The starting design was an 83-residue helical minibinder, modelled against a glycolipid-binding family protein from Actinomycetota, or possibly one domain of that protein. It sat with its first and third helices against a patch of the target's strands and loops.

Target sequence: MVLWSGLDVWTAEAARVELNDDGLRATGTQLGAEQVPYRLDYALDATGPGFATRHMRVAAAGEGWRRSIDLLRDDGGGWRCDADAEGDVDLPAPGGDLSALGPDALDCDLGLSSLTNLMPIRRHALHERAGRRDIVVAWISVPDLAVTIDPQTYEHLRTGVVRFSQPDGFSADIEVDADGLVLHYPQIARRVRTAPSDVA

Starting design: GKKRMSWYYFRSQLKNLQSAIDKSDDLDEQEQLVLDKIELSKEGVDSYENPDEEVKEGVEENAISITKVIKKQLKDVRKKKKQ

Computed backbone of the complex, before any changes:
């Protein structure tokens, strides 16, 4: 179990992570109050040595409302987003048109989350080796779950530090552990230190 | 003091506006959408000048960088309209 605490906005995120050289499978919960109070649960399947997204399900709920999306990427690189919403809340509609997202796009990125940076970092070993990658992702806004196409850049600065940037001018130097999991994502979150499970 | 929108929310809304710009074939519409981005970013700049909270790591640098990019985008659209 990995935990993160939000920095600029209050959030708490907990993820159960199954990670190895053959991919990532994760389930998580994000609590927040951005725009409205919410609980968000996600299930990510990025199994395979390239860490390409196969399925990302996200469900968000608050008082009197709930919504969900399923992001699916097939073996040919086609993306589909199914969305559902119930209840009244003043938020943008969930989902979005990903038809312009080409077959080379491999990633989703969950807003205010520190988990989904893992896939491009591990795919290119950017936590360990010099490199710079320009990618395009399915970006998921929270808590509304609107999905847009987002260009991003990941760049190795040094061991354990990867620069993330976007064309809108945003940049953050993300500190990661030896597995590529976020330790400190400026403006977004800091990983909570937990006690070892083998207590003497 | 009045509650301010978070920097995350401004960035989320800027992405929505950029998606609309990317889909537009109309330079007058693109110019108006970029002007909407500028107006939105002014709320972020005001947060720096009158902070309700401790200054957050990297937020000031990002706000300056984002504002510069949007202003350049406006100049580029206006240049295209004059061609």
């Amino acid at each position: 179990m990995v935990l993160w605490s939000g920095l600029d906005v209050w959030t708490a995120e907990a993820a159960r992570v199954e990670l190895n050289d053959d991919g990532l499978r994760a389930t998580g919960t994000q609590l927040g109050a951005e725009q409205v109070p919410y609980r968000l649960d996600y299930a990510l399947d990025a199994t395979g040595p390239g860490f390409a997204t196969r399925h990302m399900r996200v469900a968000a709920a608050g008082e009197g409302w709930r919504r969900s999306i399923d992001l699916l990427r097939d073996d040919g690189g086609g993306w589909r987003c199914d969305a559902d919403a119930e209840g009244d809340v003043d938020l943008p509609a969930p989902g979005g048109d990903l038809s312009a997202l080409g077959p080379d796009a491999l990633d989703c990125d969950l807003g205010l989350s520190s988990l989904t940076n893992l896939m491009p970092i591990r795919r290119h070993a950017l936590h360990e080796r010099a490199g710079r990658r320009d990618i395009v992702v399915a970006w998921i806004s929270v808590p509304d779950l609107a999905v847009t196409i987002d260009p991003q850049t990941y760049e190795h600065l040094r061991t354990g530090v990867v620069r993330f940037s976007q064309p809108d001018g945003f940049s953050a130097d993300i500190e990661v552990d030896a597995d590529g999991l976020v330790l400190h994502y400026p403006q977004i979150a800091r990983r909570v230190r937990t006690a070892p499970s083998d207590v003497a | 003091g009045k509650k301010r929108m978070s920097w995350y929310y401004f960035r989320s809304q800027l992405k929505n506006l950029q998606s609309a710009i990317d889909k537009s074939d109309d330079l007058d519409e693109q110019e108006q959408l970029v002007l909407d981005k500028i107006e939105l970013s002014k709320e972020g700049v005001d947060s720096y000048e009158n902070p309700d909270e401790e200054v957050k790591e990297g937020v000031e640098e990002n706000a300056i960088s984002i504002t510069k990019v949007i202003k350049k985008q406006l100049k580029d659209v206006r240049k295209k309209k004059k061609q």

On helix 1, binder Tyr8 lay among several target residues, while Ser12 and Lys15 rested on the target's Trp139. Binder Arg11, Asn62 and Ile66 gathered around target Phe170, and helix 3 ran along the neighbouring loop at Asp168 and Gly169. All structures and binding effects described here came from prediction, with no laboratory measurement behind them. Each mutant was built on the baseline, the best design up to that point, and compared with it.

R11W replaced the helix 1 arginine that hydrogen-bonded to target Gln166 and lay against Phe170. Computed binding went down sharply. The mutant could not be placed reliably on the target, perhaps because a rigid indole cannot copy arginine's flexible stem and polar tip.

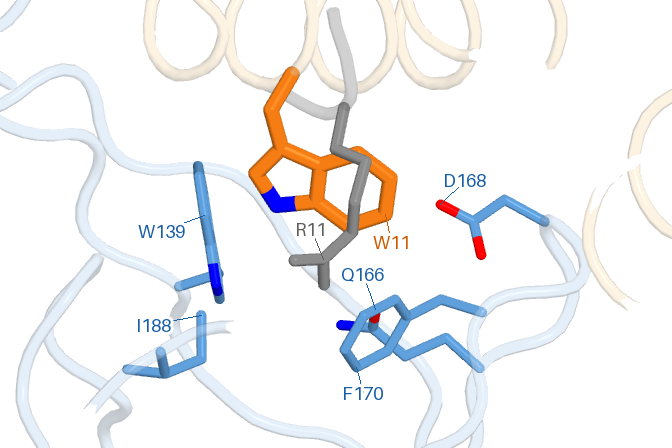
R11W overlaid on the baseline pose near target Gln166 and Phe170, with the old side chain in gray, the new one in orange and target residues in blue. Dashes in these pictures mark polar contacts in a single prediction; the text follows the consensus of the predictions, so the two can differ.

K15D changed the binder lysine that rested on target Trp139 and formed a salt bridge with Asp150. This mutant was expected to be a much weaker binder, and its position on the target was uncertain. Aspartate probably gave up the long stem that covered the ring while bringing a negative charge toward another.

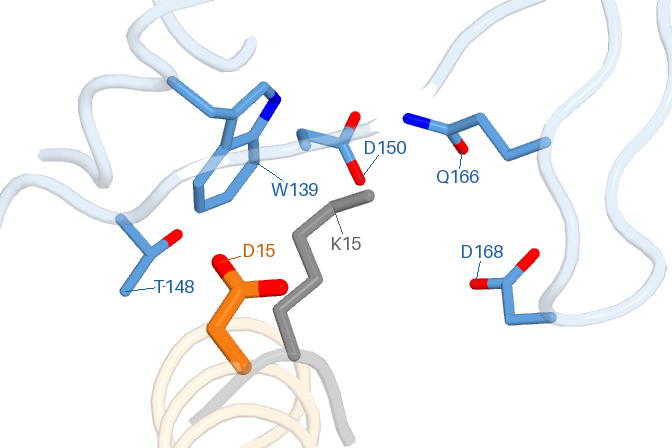
K15D overlaid on the baseline pose, with target Trp139 and Asp150.

R11V put a small, branched side chain in place of the arginine touching target Gln166 and Phe170. Again computed binding fell a long way, and no dependable binding mode emerged. Valine has no side-chain hydrogen bond donor and was likely too short to span the same surface.

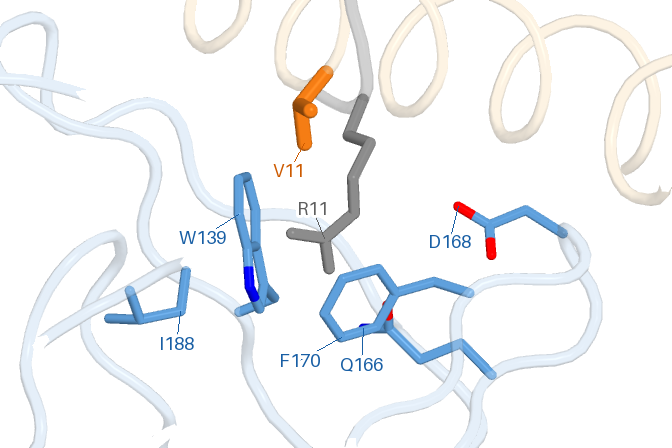
R11V overlaid on the baseline pose, with target Gln166 and Phe170.

I66Y introduced an aromatic ring on helix 3, where isoleucine sat against target Gly169 and Phe170. The result was expected to be a weaker binder. Its placement was unresolved, though tyrosine may have fitted poorly where the helix approached the target backbone.

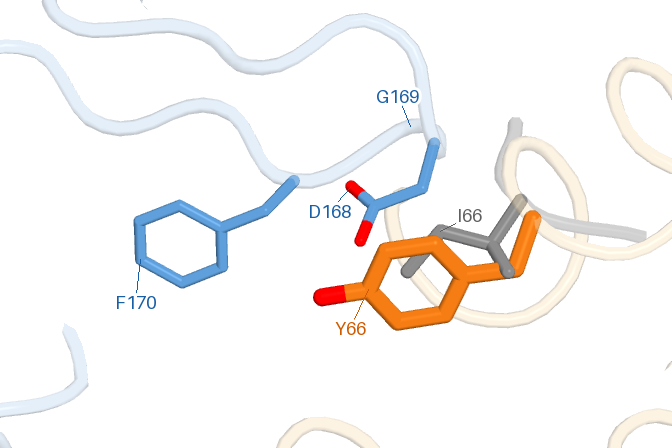
I66Y beside target Asp168, Gly169 and Phe170.

I66F tried a ring without the hydroxyl at the same contact with target Gly169 and Phe170. Computed binding went down here too, with no trustworthy pose. That suggested the ring's shape, more than tyrosine's polar group, was the difficulty.

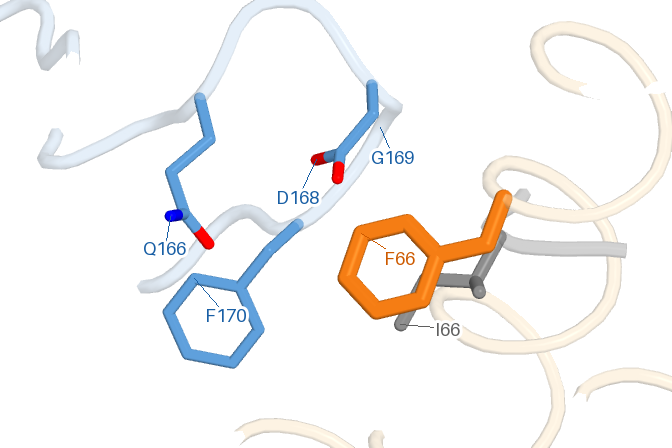
I66F beside target Asp168, Gly169 and Phe170.

V55I added one carbon to a helix 3 valine that had no consistent contact with the target. Computed binding rose greatly, and this mutant became the baseline. Ile55 reached the target's Leu7 and Asp8, apparently closing a small hydrophobic gap while keeping valine's branched shape.

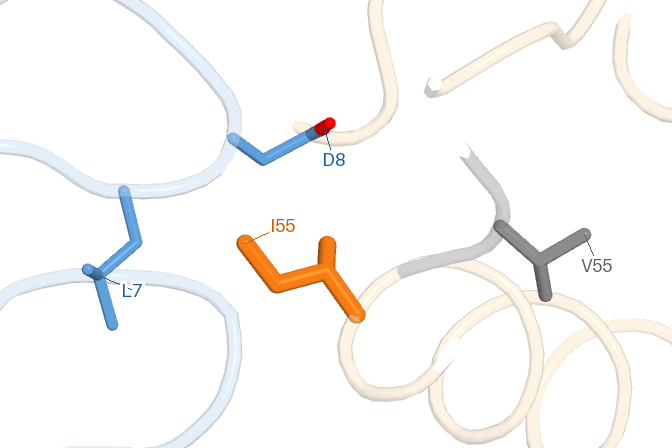
V55I with target Leu7 and Asp8, the earlier binder overlaid on the new pose.

Y8V shrank a helix 1 tyrosine that touched target Glu34, Gly111, Leu112, Trp139 and Val142, and hydrogen-bonded to Ser141 and the Val142 backbone. The mutant was expected to be a weaker binder than the new baseline. Val8 kept only the Leu112 contact, so the site probably needed the ring to fill it and the hydroxyl to pair with its polar groups.

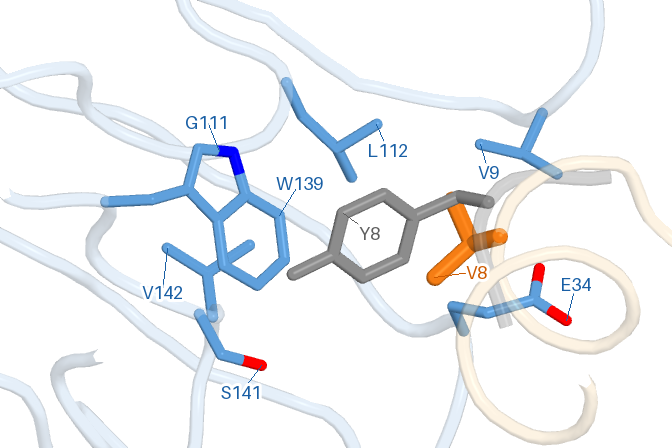
Y8V among target Glu34, Gly111, Leu112, Trp139, Ser141 and Val142.

R78Q removed a positive charge late in helix 3, at a position with no regular target contact. A large drop in computed binding followed. The binder shifted on the target, but Gln78 made no lasting contact either, and the contacts did not explain the loss.

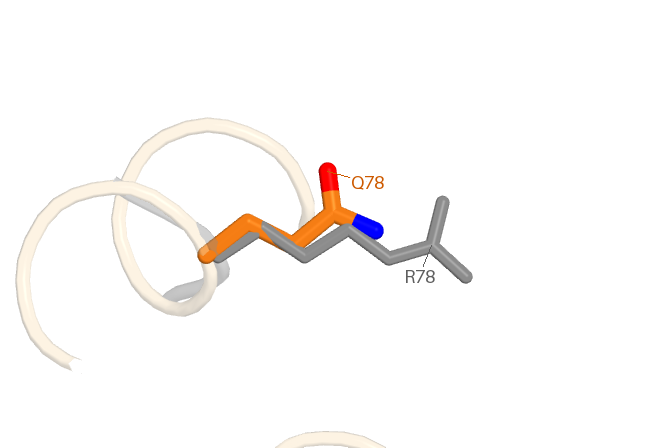
R78Q with the earlier binder overlaid on the new pose and no target residue close enough to draw.

W7N exchanged the helix 1 tryptophan, which in the baseline leaned on target Phe170 and hydrogen-bonded to Gln187. Computed binding went down steeply, and the complex had no well-defined arrangement. Asparagine may have been too short to reach either partner.

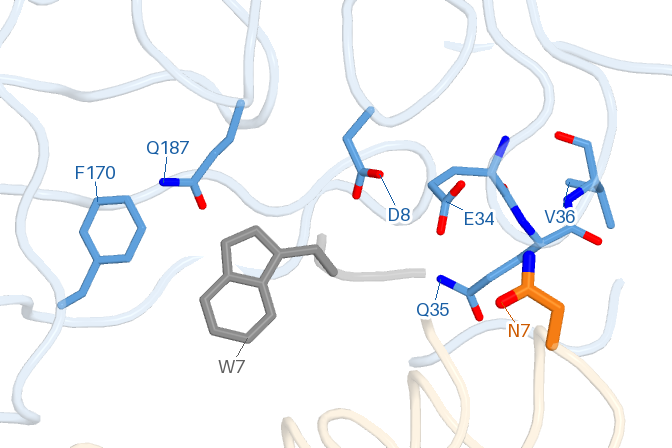
W7N overlaid on the baseline pose, with target Asp8, Phe170 and Gln187.

I66L kept the size of the binder side chain on target Gly169 and Phe170 but moved its branch point. The mutant was expected to be a far weaker binder, and it could not be positioned with confidence. Since leucine is about as hydrophobic as isoleucine, exact shape seemed to matter here.

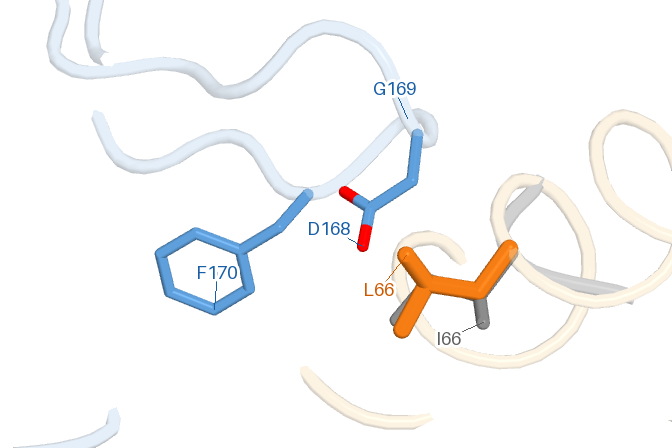
I66L beside target Asp168, Gly169 and Phe170.

N62M replaced a helix 3 asparagine that touched target Phe170 and hydrogen-bonded to Gln187 and the Ser171 backbone. Computed binding dropped heavily. Met62 lay against Phe170 and Ser171 but made neither hydrogen bond. Binder Trp7 and Val59 also lost their contacts with target Gln187, and binder Ser65 its packing on Gly169, suggesting that the amide had held this whole region in register.

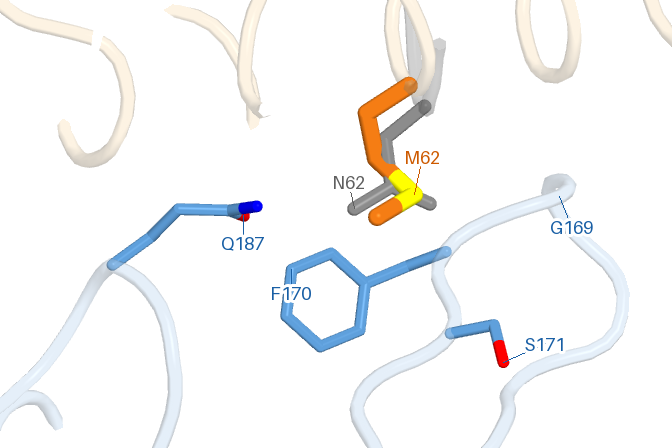
N62M with target Phe170, Ser171 and Gln187.

K15V put a nonpolar residue in place of the lysine on target Trp139 and Asp150. This was expected to be a much weaker binder, and no reliable pose was found. With neutral valine faring poorly as aspartate had, the likely common cause was the loss of lysine's reach and positive charge.

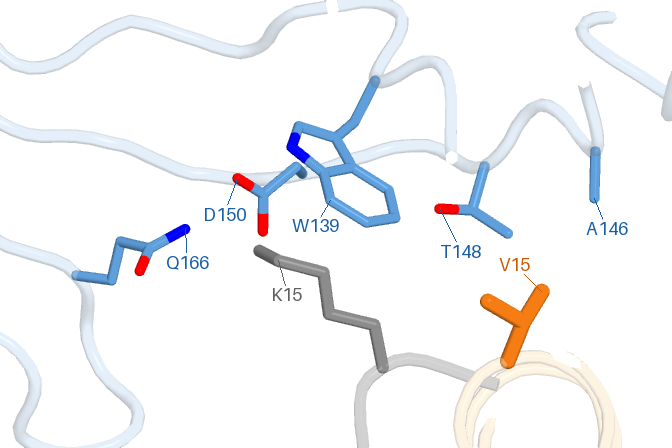
K15V overlaid on the baseline pose, with target Trp139 and Asp150.

N16F placed a ring on helix 1, where asparagine had no persistent target contact. The mutant was expected to be a stronger binder and became the baseline, carrying V55I with it. Phe16 lay on the target's Ser141, Ala146 and Thr148, small strand residues that presumably left room for a flat hydrophobic group. Binder Ser12 also regained its packing on target Trp139, and binder Lys15 gained a hydrogen bond to target Gln166.

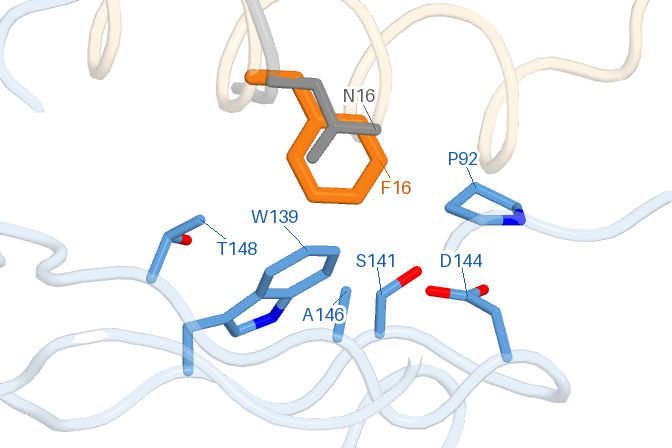
N16F with target Trp139, Ser141, Ala146 and Thr148.

R11T offered a short polar side chain in place of the arginine on target Gln166 and Phe170. Computed binding went down by a wide margin. The binder adopted a different pose, with Thr11 against the target's Trp10 and Pro37. Together with the tryptophan and valine mutants, this implied that arginine's length and charged tip helped hold the original pose.

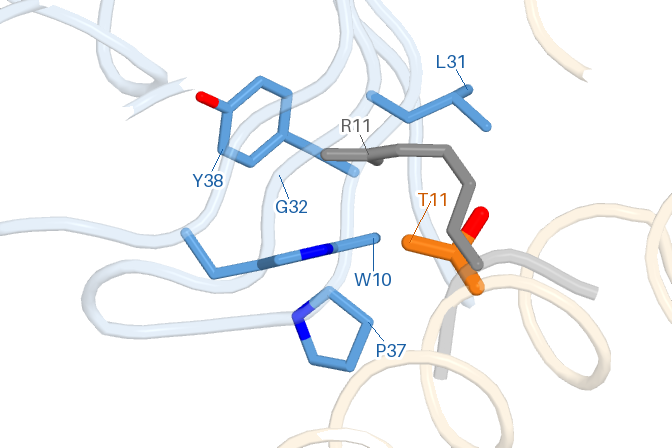
R11T with target Trp10 and Pro37, the earlier binder overlaid on the new pose.

G44F added a large side chain on helix 2, where glycine made no stable contact with the target. Computed binding went up, and the substitution joined V55I and N16F in the baseline. Phe44 did not engage the target either, and the hydrogen bond from binder Lys15 to target Gln166 disappeared. The contacts did not account for the gain, although replacing glycine could have steadied the helix or improved the binder's own packing.

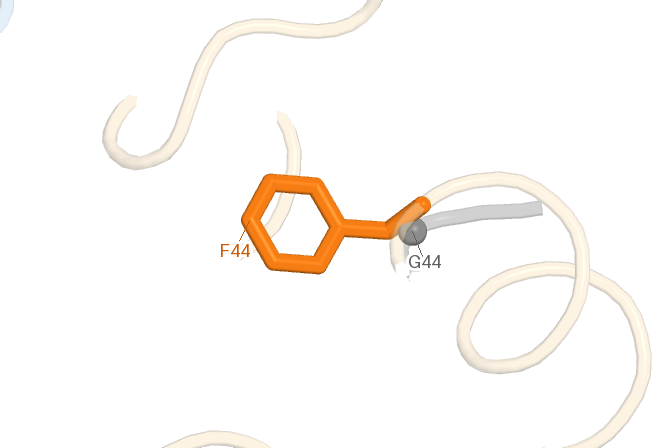
G44F, with no target residue near enough to be drawn.

W7Q changed the tryptophan that touched target Phe170 and hydrogen-bonded to Gln187 and, through its backbone, to Asp8. Computed binding stayed about the same, and the baseline kept Trp7. Gln7 lost the Phe170 contact but preserved both hydrogen bonds and rested against Gln187. Set beside the shorter asparagine, this suggested that reaching Gln187 mattered more than having a ring.

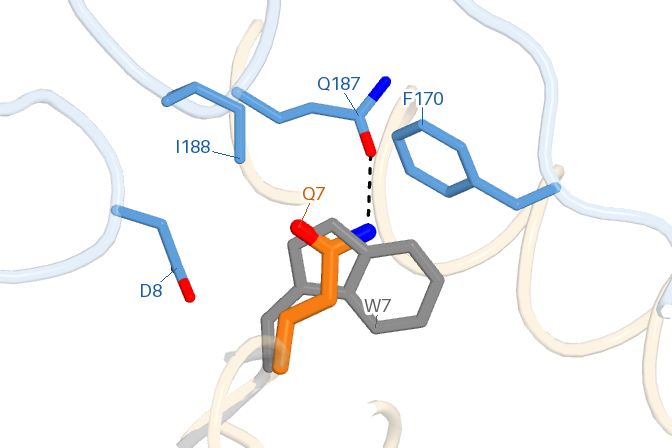
W7Q with target Asp8, Phe170 and Gln187.

I66G removed the binder side chain that covered target Gly169 and Phe170. A far weaker binder was expected. Gly66 only grazed target Asp168, probably leaving a gap and making helix 3 more flexible.

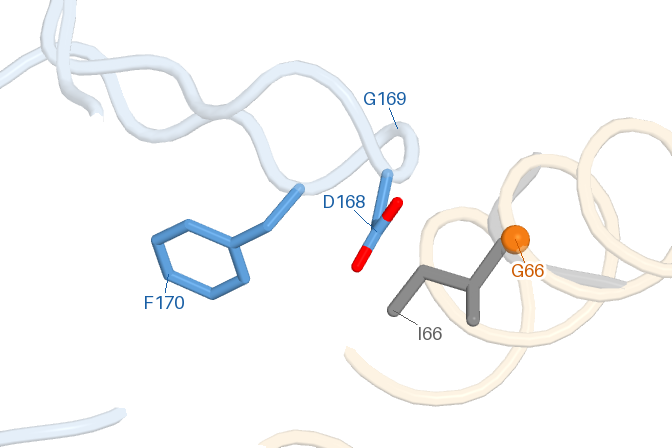
I66G beside target Asp168, Gly169 and Phe170.

Y48E replaced a binder loop tyrosine that, in the baseline, both leaned on and hydrogen-bonded to target Asp8. Computed binding went down substantially. The pose moved, Glu48 merely brushed target Arg39, and binder Asn62 lost its hydrogen bond to target Gln187. Loss of the ring and repulsion between the two carboxylates were both plausible causes.

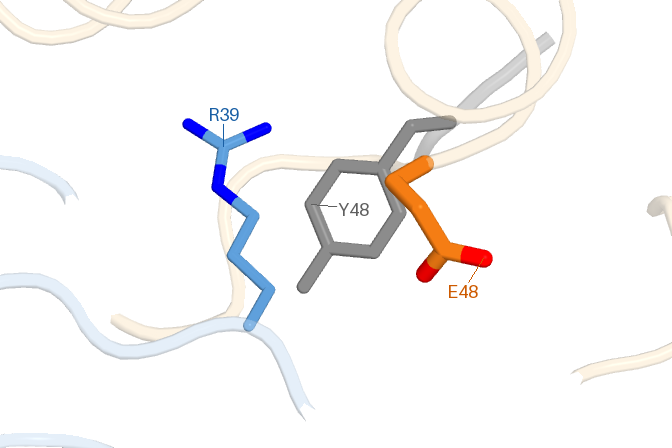
Y48E with target Arg39, the earlier binder overlaid on the new pose.

The best design overall carried N16F, G44F and V55I. It had a confidently modelled interface and was expected to be a much stronger binder than the starting design.

Final design: GKKRMSWYYFRSQLKFLQSAIDKSDDLDEQEQLVLDKIELSKEFVDSYENPDEEIKEGVEENAISITKVIKKQLKDVRKKKKQ

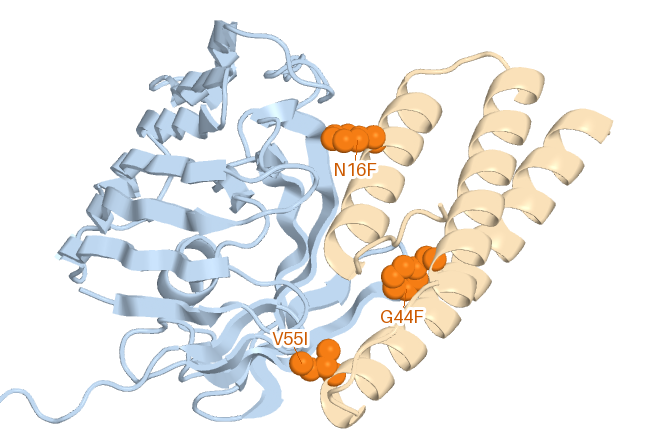
The whole final complex, with the target in pale blue, the binder in pale orange and the side chains that differ from the start as orange spheres.

For this target, the predictions favored a binder that covered Trp139 and Phe170 and paired with the polar groups around them. On helix 1, that meant tyrosine at position 8, arginine at 11 for target Gln166, lysine at 15 for target Asp150, and an aromatic ring at 16 over the strand surface. Binder position 7 accepted tryptophan or glutamine, both long enough to hydrogen-bond to target Gln187. On helix 3, the preferred residues were asparagine at 62 and isoleucine at 55 and 66, with the latter preferred over every replacement tried. Binder Tyr48 suited target Asp8, while binder Phe44 and Arg78 were favored for reasons the contacts did not reveal. The predictions argued against acidic side chains facing target Asp8 or Asp150, shortening the long residues of helix 1 to valine, threonine or asparagine, and trading the hydrogen bonds of binder Arg11 or Asn62 for hydrophobic bulk.